# Designing a nanobody against the UPF0122 protein HMPREF9129_1784

The target is HMPREF9129_1784, a UPF0122 protein from Peptoniphilaceae. The site addressed here is a mostly helical surface that mixes nonpolar and polar side chains, with the target's C-terminal tail at its edge.

Target sequence: MIEIENVLEINMLLDFYSKLLTEKQEKAISMYYEDDFSLNEIAETLNITKQAVSDNIKRAVQNLEHYEKILGLVENYNKSISRKEKLLNLLENLKNSSSDLNLEMFNEIISLINDEEVQNGI

Starting nanobody (VHH): EVQLVESGGGLVQPGRSLTLSCAASGFTFSDADYGWYRQAPGKQRELVAAIIGDRTAYADSVKGRFTISRDNAKNSIYLQMNSLRPEDTALYYCAAISITTDDQYWGQGTQVTVSS

The predicted pose of the binder on its target:
Amino acid sequence: MIEIENVLEINMLLDFYSKLLTEKQEKAISMYYEDDFSLNEIAETLNITKQAVSDNIKRAVQNLEHYEKILGLVENYNKSISRKEKLLNLLENLKNSSSDLNLEMFNEIISLINDEEVQNGI
Amino acid sequence: EVQLVESGGGLVQPGRSLTLSCAASGFTFSDADYGWYRQAPGKQRELVAAIIGDRTAYADSVKGRFTISRDNAKNSIYLQMNSLRPEDTALYYCAAISITTDDQYWGQGTQVTVSS
Repeated sequence: MIEIENVLEINMLLDFYSKLLTEKQEKAISMYYEDDFSLNEIAETLNITKQAVSDNIKRAVQNLEHYEKILGLVENYNKSISRKEKLLNLLENLKNSSSDLNLEMFNEIISLINDEEVQNGI
Repeated sequence: EVQLVESGGGLVQPGRSLTLSCAASGFTFSDADYGWYRQAPGKQRELVAAIIGDRTAYADSVKGRFTISRDNAKNSIYLQMNSLRPEDTALYYCAAISITTDDQYWGQGTQVTVSS
């Protein structure tokens, strides 16, 4: 059914794109992926069939993937985090391999990197 | 067959304006969402602006300066670019992404060069 990695990917897409979904799609997918409701529980809560719940969730996932293909916000966020991690690792290696490091300047650089915001231009 | 044809690029001075156009054919215009993308030499292609249904989205670097719009009667998408800067220099692409199939279609691009 649903893998833990798939859940994490869908929740990331929801963080960026949930406002672009219809109300029905957003509610069904949020209950399933964020609140861990079963399809039966969602169907009872929303007073619709289990098949309609499944269809709404499938369409919501398809829409989220469509928005990511256009906008790329998740990819941009992941690249920014990956770049930040690489920079911090390189700086730590530089610190460990240096005998004459200005620690005040080093710590200021680390602070600036950690304070850098990721662009969320929606 | 699907075609996206960009036009309106050129050489302009900083602070000036250009309007890019993208004429779409070969598919039902309303069955896709659209975006403008750009690629500068040595850089990855990046989103500039998108129009998704009745909503628009912009890269932070162009917010307040660029406006995407669409004319359904002419099957065309536009990018109004105001207050152009040298860093806006790039090859600009129009793309259509099918709502139903998620297929992507790209134009060949139009060059915008902002220079004194």

All structures and outcomes here are computed, so every effect on binding is a prediction rather than a measurement. Residues are numbered sequentially along each chain, without an antibody numbering scheme.

At the start, all three binding loops of the nanobody touch the target. Asp33 in CDR1 and Asp102 in CDR3 hydrogen-bond to target His66. Binder Ile52 and Ile97 lie against target Ile70, while binder Arg55 meets target Leu20. The framework also takes part, with Tyr37, Gln44, Leu47 and Asp60 reaching the target's Ile70 backbone, Lys79, Leu71 and Gly121, respectively.

Each round mutates the baseline, meaning the best design so far. Mutations carry forward only when the variant comes out ahead.

## The loops around target His66 and Ile70

Q: What does Ile97Val do in the binder's CDR3?

A: It brings a predicted gain and joins the baseline. Ile97 rests against target His66 and Ile70. Valine keeps those contacts and adds target Lys69. Nearby, binder Asp33 now packs against His66, while binder Asp102 stops doing so. Valine branches close to the backbone, as isoleucine does, but has one carbon fewer, which may let the loop settle more comfortably against the helix.

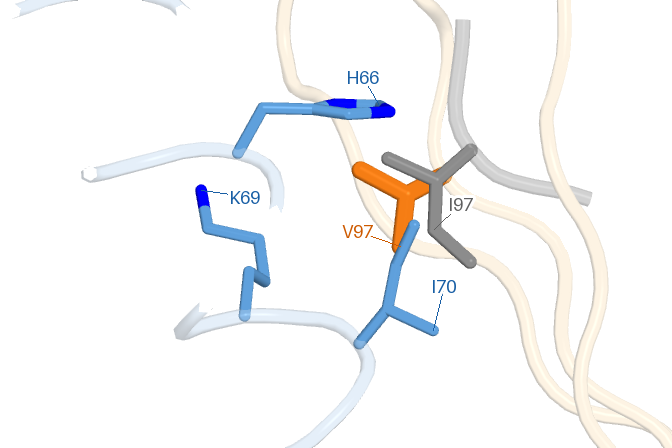
Ile97Val beside target His66, Lys69 and Ile70, with the old side chain in gray, the new one in orange and target residues in blue. Here and below, any dashes link polar atoms that lie close in one sampled model; the text counts only contacts that most of the models share.

Q: How does the same exchange fare in CDR2, as Ile52Val?

A: It comes out far behind in the prediction. Ile52 lies against target Tyr67, Ile70 and Leu71, a largely nonpolar patch. With valine, the nanobody cannot be placed reliably on the target, so there are no new contacts to inspect. The extra carbon may be needed to fill this space. A conservative exchange can have opposite effects at different positions.

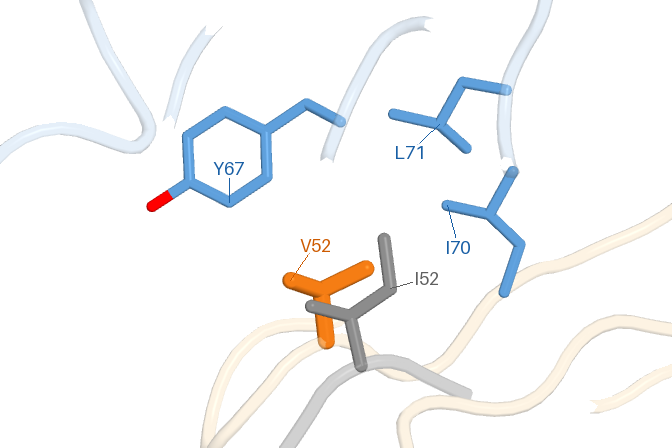
Ile52Val with target Tyr67, Ile70 and Leu71.

Q: What follows from Ser98Phe/Asp102Asn in CDR3?

A: The pair comes out ahead in the prediction, and both mutations are kept. Position 98 only grazes target His66 before and after. Asn102 retains the hydrogen bond to His66 and now packs against it, as does binder Ile99. Asp102's contacts with target Lys69 disappear, including a salt bridge. A closer fit around the histidine may outweigh that lost charge pair, although neither mutation can be credited alone.

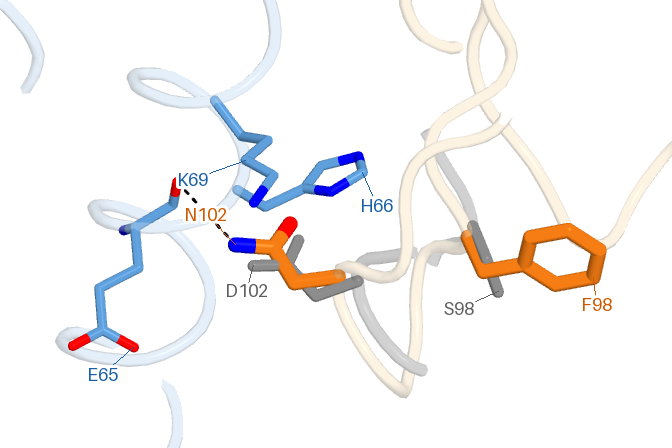
Ser98Phe/Asp102Asn with target Glu65, His66 and Lys69.

Q: Where does Val97Leu/Phe98Val leave the design?

A: The result is a predicted loss. Leu97 touches target His66, Lys69 and Ile70 just as valine does, and position 98 stays at the fringe. Binder Asn102 even gains a backbone hydrogen bond to target Lys69. The contacts therefore do not explain the loss, and either mutation could be responsible.

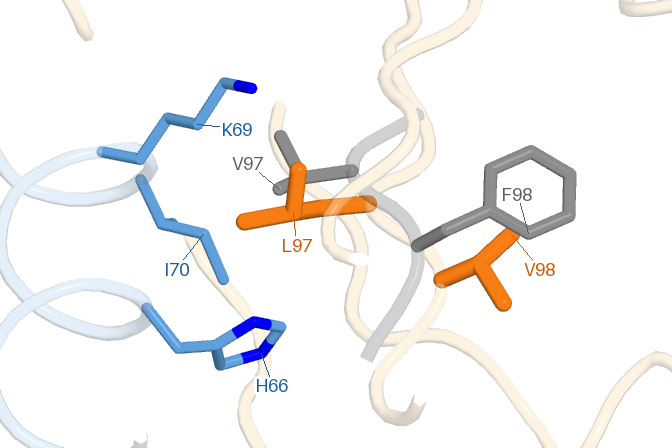
Val97Leu/Phe98Val with target His66, Lys69 and Ile70.

Q: What is the effect of Ile99Leu, further along CDR3?

A: This variant falls behind in the prediction. Both side chains lean on target His66, so the contacts offer no clear cause. The two are isomers that branch at different carbons, and that difference might affect the shape of the loop.

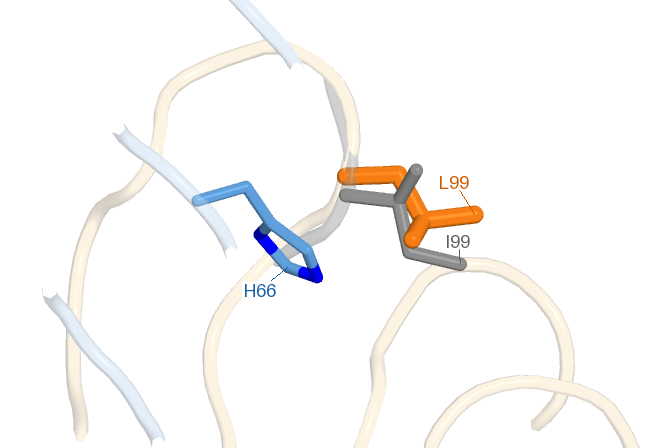
Ile99Leu next to target His66.

Q: How does Tyr34Phe/Ile99Thr, spanning CDR1 and CDR3, compare?

A: The prediction is essentially unchanged, so the baseline stays. Position 34 makes no lasting contact with the target, with or without its hydroxyl group. Thr99 takes over isoleucine's contact with target His66, which suggests that a smaller, more polar residue can serve there, at least in this pairing.

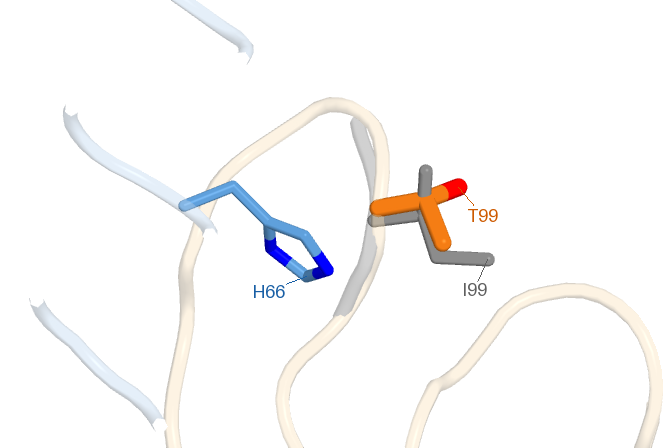
Ile99Thr next to target His66.

## CDR2 near target Leu20

Q: What happens with Ala50Arg/Arg55Ser?

A: There is a large predicted loss, and no dependable bound arrangement emerges. In the baseline, Ala50 just brushes target Ile70 and Leu71, while Arg55 lies against target Leu20. Arginine at 50 could force bulk and charge into a nonpolar space, and serine at 55 may be too short to reach Leu20. This round cannot separate the two effects.

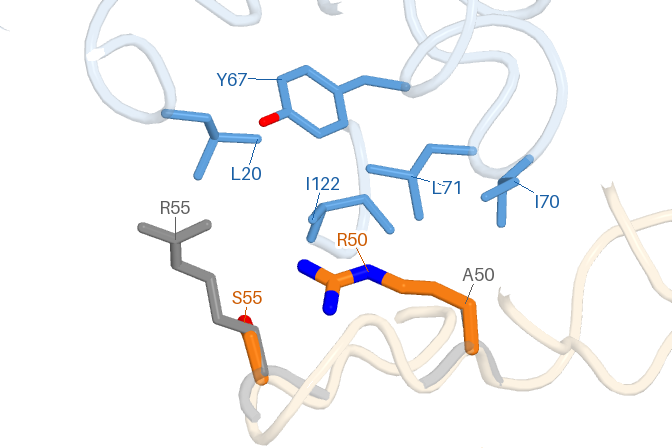
Ala50Arg/Arg55Ser laid onto the earlier design's pose, with target Leu20, Tyr67, Ile70, Leu71 and Ile122.

Q: And what of Arg55Tyr on its own?

A: It draws level in the prediction and is not kept. Tyrosine rests on target Leu20 as arginine does, though binder Ile99 loses touch with target His66. The positive charge at 55 thus seems dispensable. An aromatic ring and the carbon stem of arginine can each offer a leucine some nonpolar surface.

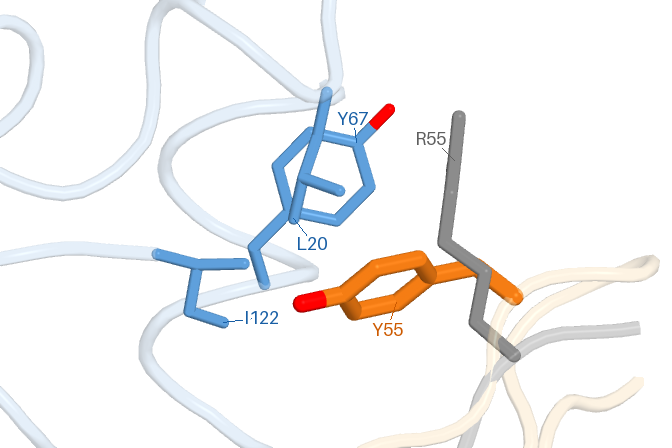
Arg55Tyr with target Leu20, Tyr67 and Ile122.

## The loops along the helix from target Glu65 to Leu71

Q: How does the design respond to Phe98Met in CDR3?

A: Predicted binding stays about the same, and Phe98 remains. Methionine, like phenylalanine, hardly reaches target His66. An aromatic ring appears unnecessary at this peripheral position.

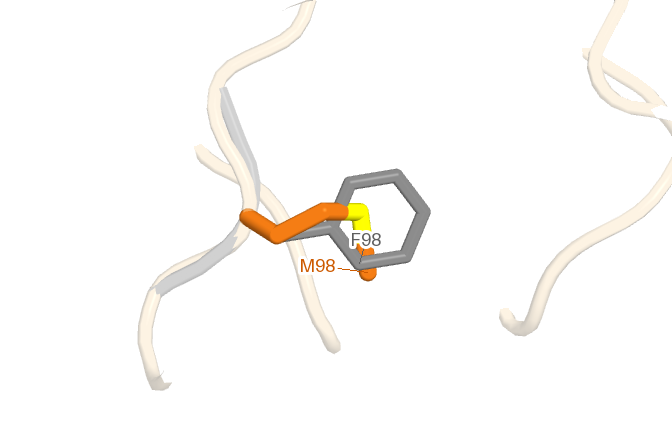
Phe98Met, with no target residue close enough to be drawn.

Q: What comes of Ile99Pro/Asn102Thr in the same loop?

A: The pair lands far behind in the prediction. Ile99 and Asn102 both contact target His66 in the baseline, whereas the variant has no trustworthy placement. Proline restricts the backbone and removes its amide hydrogen, and threonine holds its polar group closer in than asparagine does. Either could upset the fit around the histidine.

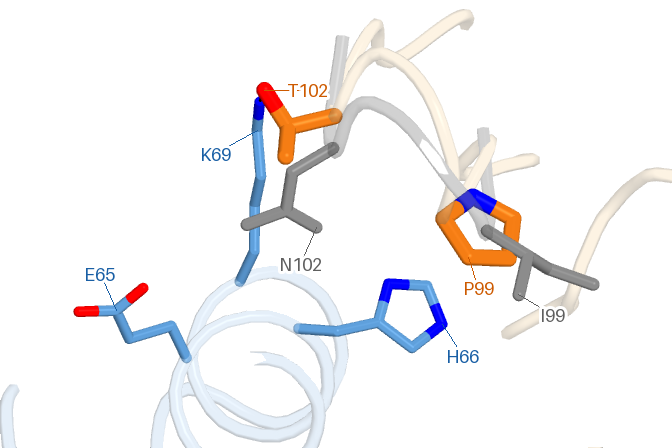
Ile99Pro/Asn102Thr with target Glu65, His66 and Lys69.

Q: What does Tyr34Asn/Ile52Arg do across CDR1 and CDR2?

A: A large predicted loss follows, leaving the binder's position uncertain. Arginine puts a long, charged side chain where Ile52 meets target Tyr67, Ile70 and Leu71. Given the result for Ile52Val, that is a plausible cause. Tyr34 has no stable target contact, but losing its ring could also matter within the nanobody.

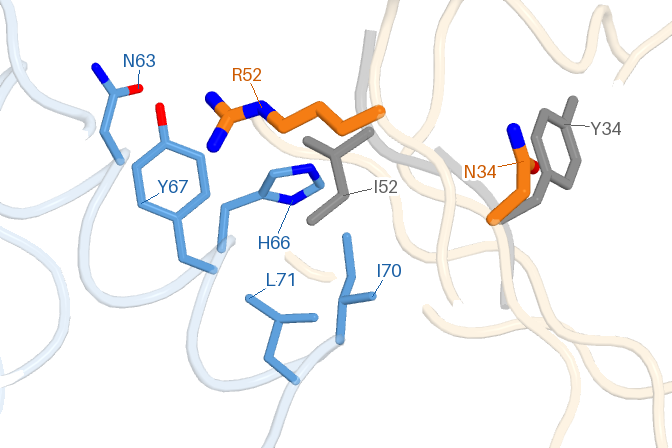
Tyr34Asn/Ile52Arg laid onto the earlier design's pose, with target Asn63, His66, Tyr67, Ile70 and Leu71.

Q: How does Ile99His fare in CDR3?

A: It roughly ties with the baseline in the prediction, so Ile99 stays. Histidine also sits against target His66. Since histidine and threonine are tolerated here while leucine falls behind, hydrophobicity alone does not seem to decide what suits this position.

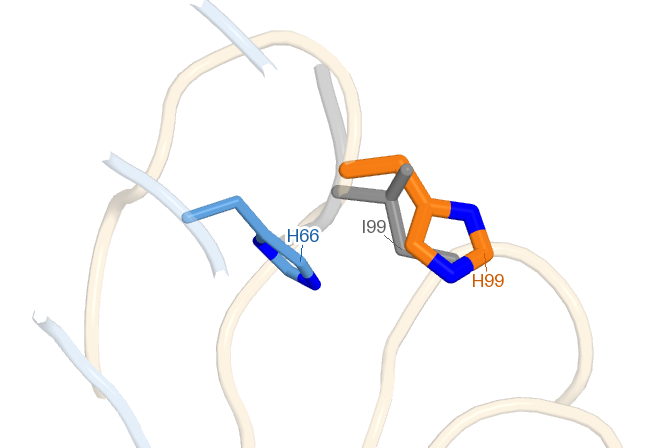
Ile99His next to target His66.

Q: What is the outcome of Tyr34Arg/Ala50Gly?

A: The variant comes out far behind in the prediction, with no convincing model of the complex. Tyr34 does not consistently touch the target, and Ala50 only skims target Ile70 and Leu71, so direct contacts explain little. Glycine may loosen the backbone, or arginine may disturb the support for CDR1. Residues with little target contact may still hold their neighbors in place.

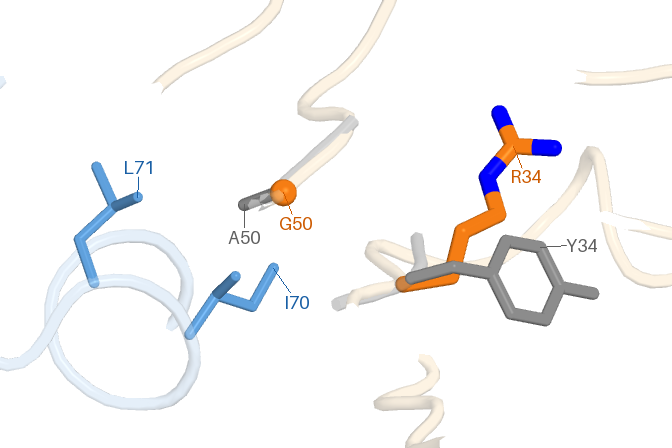
Tyr34Arg/Ala50Gly laid onto the earlier design's pose, with target Ile70 and Leu71.

Q: Where does Ile52Phe/Asn102Glu stand against the baseline?

A: It gives a predicted loss. Phe52 keeps target Tyr67 and Leu71 but trades Ile70 for Leu20. Glu102 gives up the contacts with target His66, instead packing against target Lys69 and making a backbone hydrogen bond to it, while binder Gln104 loses that lysine. The new negative charge also sits near target Glu65. Repulsion, the lost histidine bond and the shifted packing could each contribute.

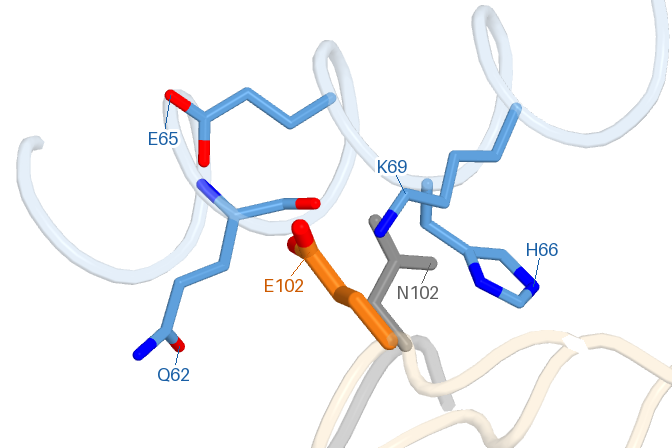
Asn102Glu with target Gln62, Glu65, His66 and Lys69.

## CDR2 and the target's tail

Q: What happens when CDR2 carries Ala57Phe?

A: The mutation comes out ahead in the prediction and enters the baseline. Alanine scarcely reaches target Leu71 and Ile122. Phenylalanine lies against both and extends to target Leu20, although binder Asp33 loses its contact with target Ile70. The ring probably fills a nonpolar space between the helices and the tail that a methyl group leaves open.

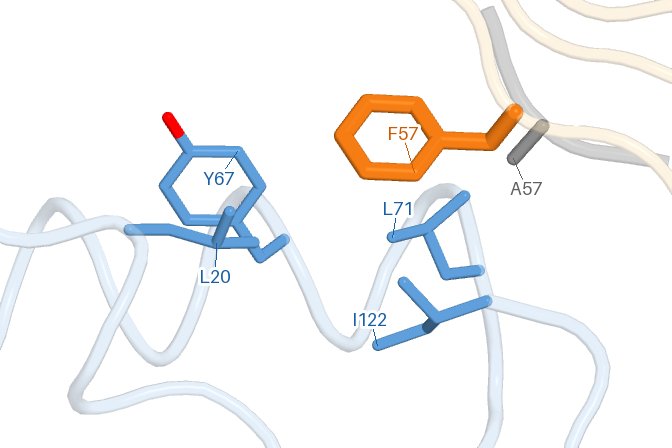
Ala57Phe with target Leu20, Tyr67, Leu71 and Ile122.

## The polar partners of target His66

Q: What effect does Asn102Tyr have in CDR3?

A: The prediction shows a loss. In this baseline, Asn102 hydrogen-bonds to target His66 and the Glu65 backbone, and rests against His66 and Lys69. Tyrosine bonds to the backbone of target Gln62 instead, lying along Gln62, Glu65 and His66, and binder Asp33 regains target Ile70. The longer side chain seems to carry its polar group past the partners that suit asparagine.

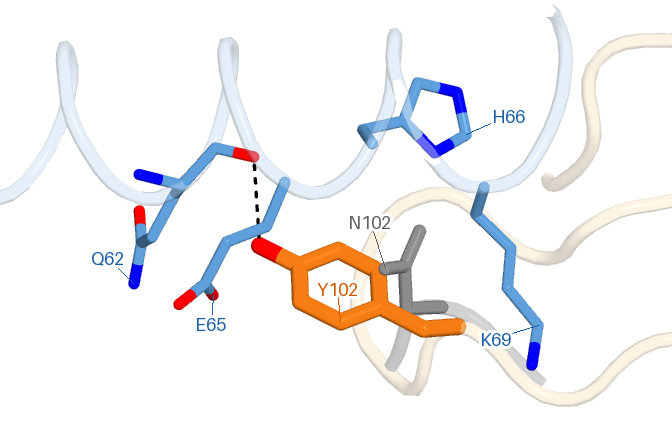
Asn102Tyr with target Gln62, Glu65, His66 and Lys69.

Q: How does Asp33His play out in CDR1?

A: It produces a large predicted loss. Asp33 both hydrogen-bonds to target His66 and sits against it, and with histidine the modeled binder finds no reliable position. A compact carboxylate is a good acceptor for a histidine NH group. A bulkier, mostly neutral ring probably cannot reproduce that pairing in the same space.

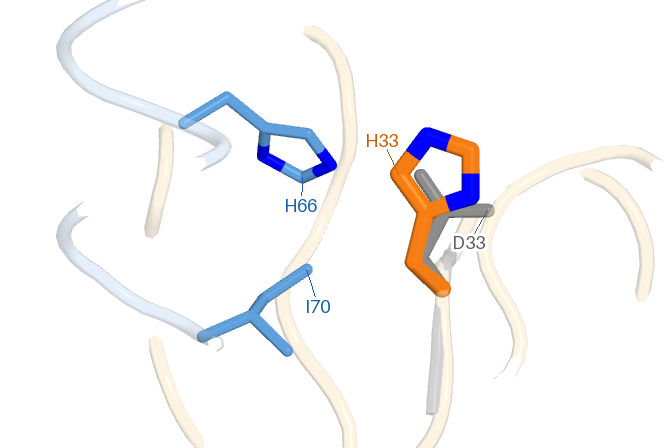
Asp33His laid onto the earlier design's pose, with target His66 and Ile70.

## The whole interface

The best design carries Ala57Phe/Ile97Val/Ser98Phe/Asp102Asn. It comes out far ahead of the start in the prediction, and its interface is modeled with confidence.

Final nanobody: EVQLVESGGGLVQPGRSLTLSCAASGFTFSDADYGWYRQAPGKQRELVAAIIGDRTFYADSVKGRFTISRDNAKNSIYLQMNSLRPEDTALYYCAAVFITTNDQYWGQGTQVTVSS

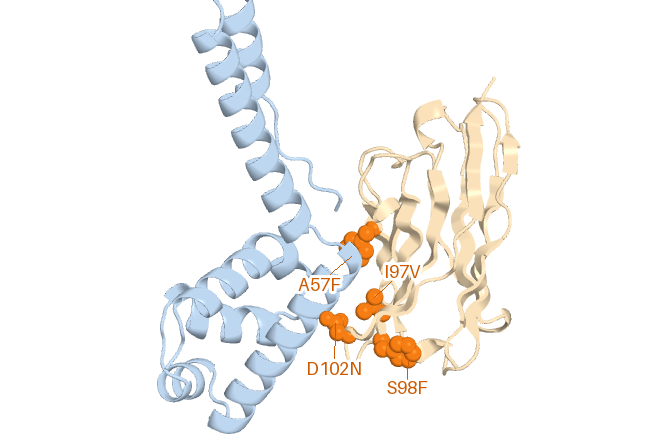
The final complex, with the target in pale blue, the binder in pale orange and side chains that differ from the start as orange spheres.

Against this target, the predictions favor short polar partners for His66: aspartate at binder position 33 and asparagine at 102. Beside them, they favor nonpolar side chains of a particular size. These are valine at 97 against target His66, Lys69 and Ile70, isoleucine at 52 against target Tyr67, Ile70 and Leu71, and phenylalanine at 57 across target Leu20, Leu71 and Ile122. Binder Tyr37, Gln44, Leu47 and Gln104 add further modeled contacts, though no round mutates them.

The predictions allow more freedom at the binder's edges, accepting arginine or tyrosine at 55, phenylalanine or methionine at 98, and isoleucine, histidine or threonine at 99. They argue against histidine at 33, valine at 52, leucine at 99 and tyrosine at 102. Paired mutations suggest, less firmly, keeping alanine at 50 and an aromatic ring at 34, and avoiding proline at 99, a charge against the nonpolar patch or an extended acidic side chain beside target Glu65.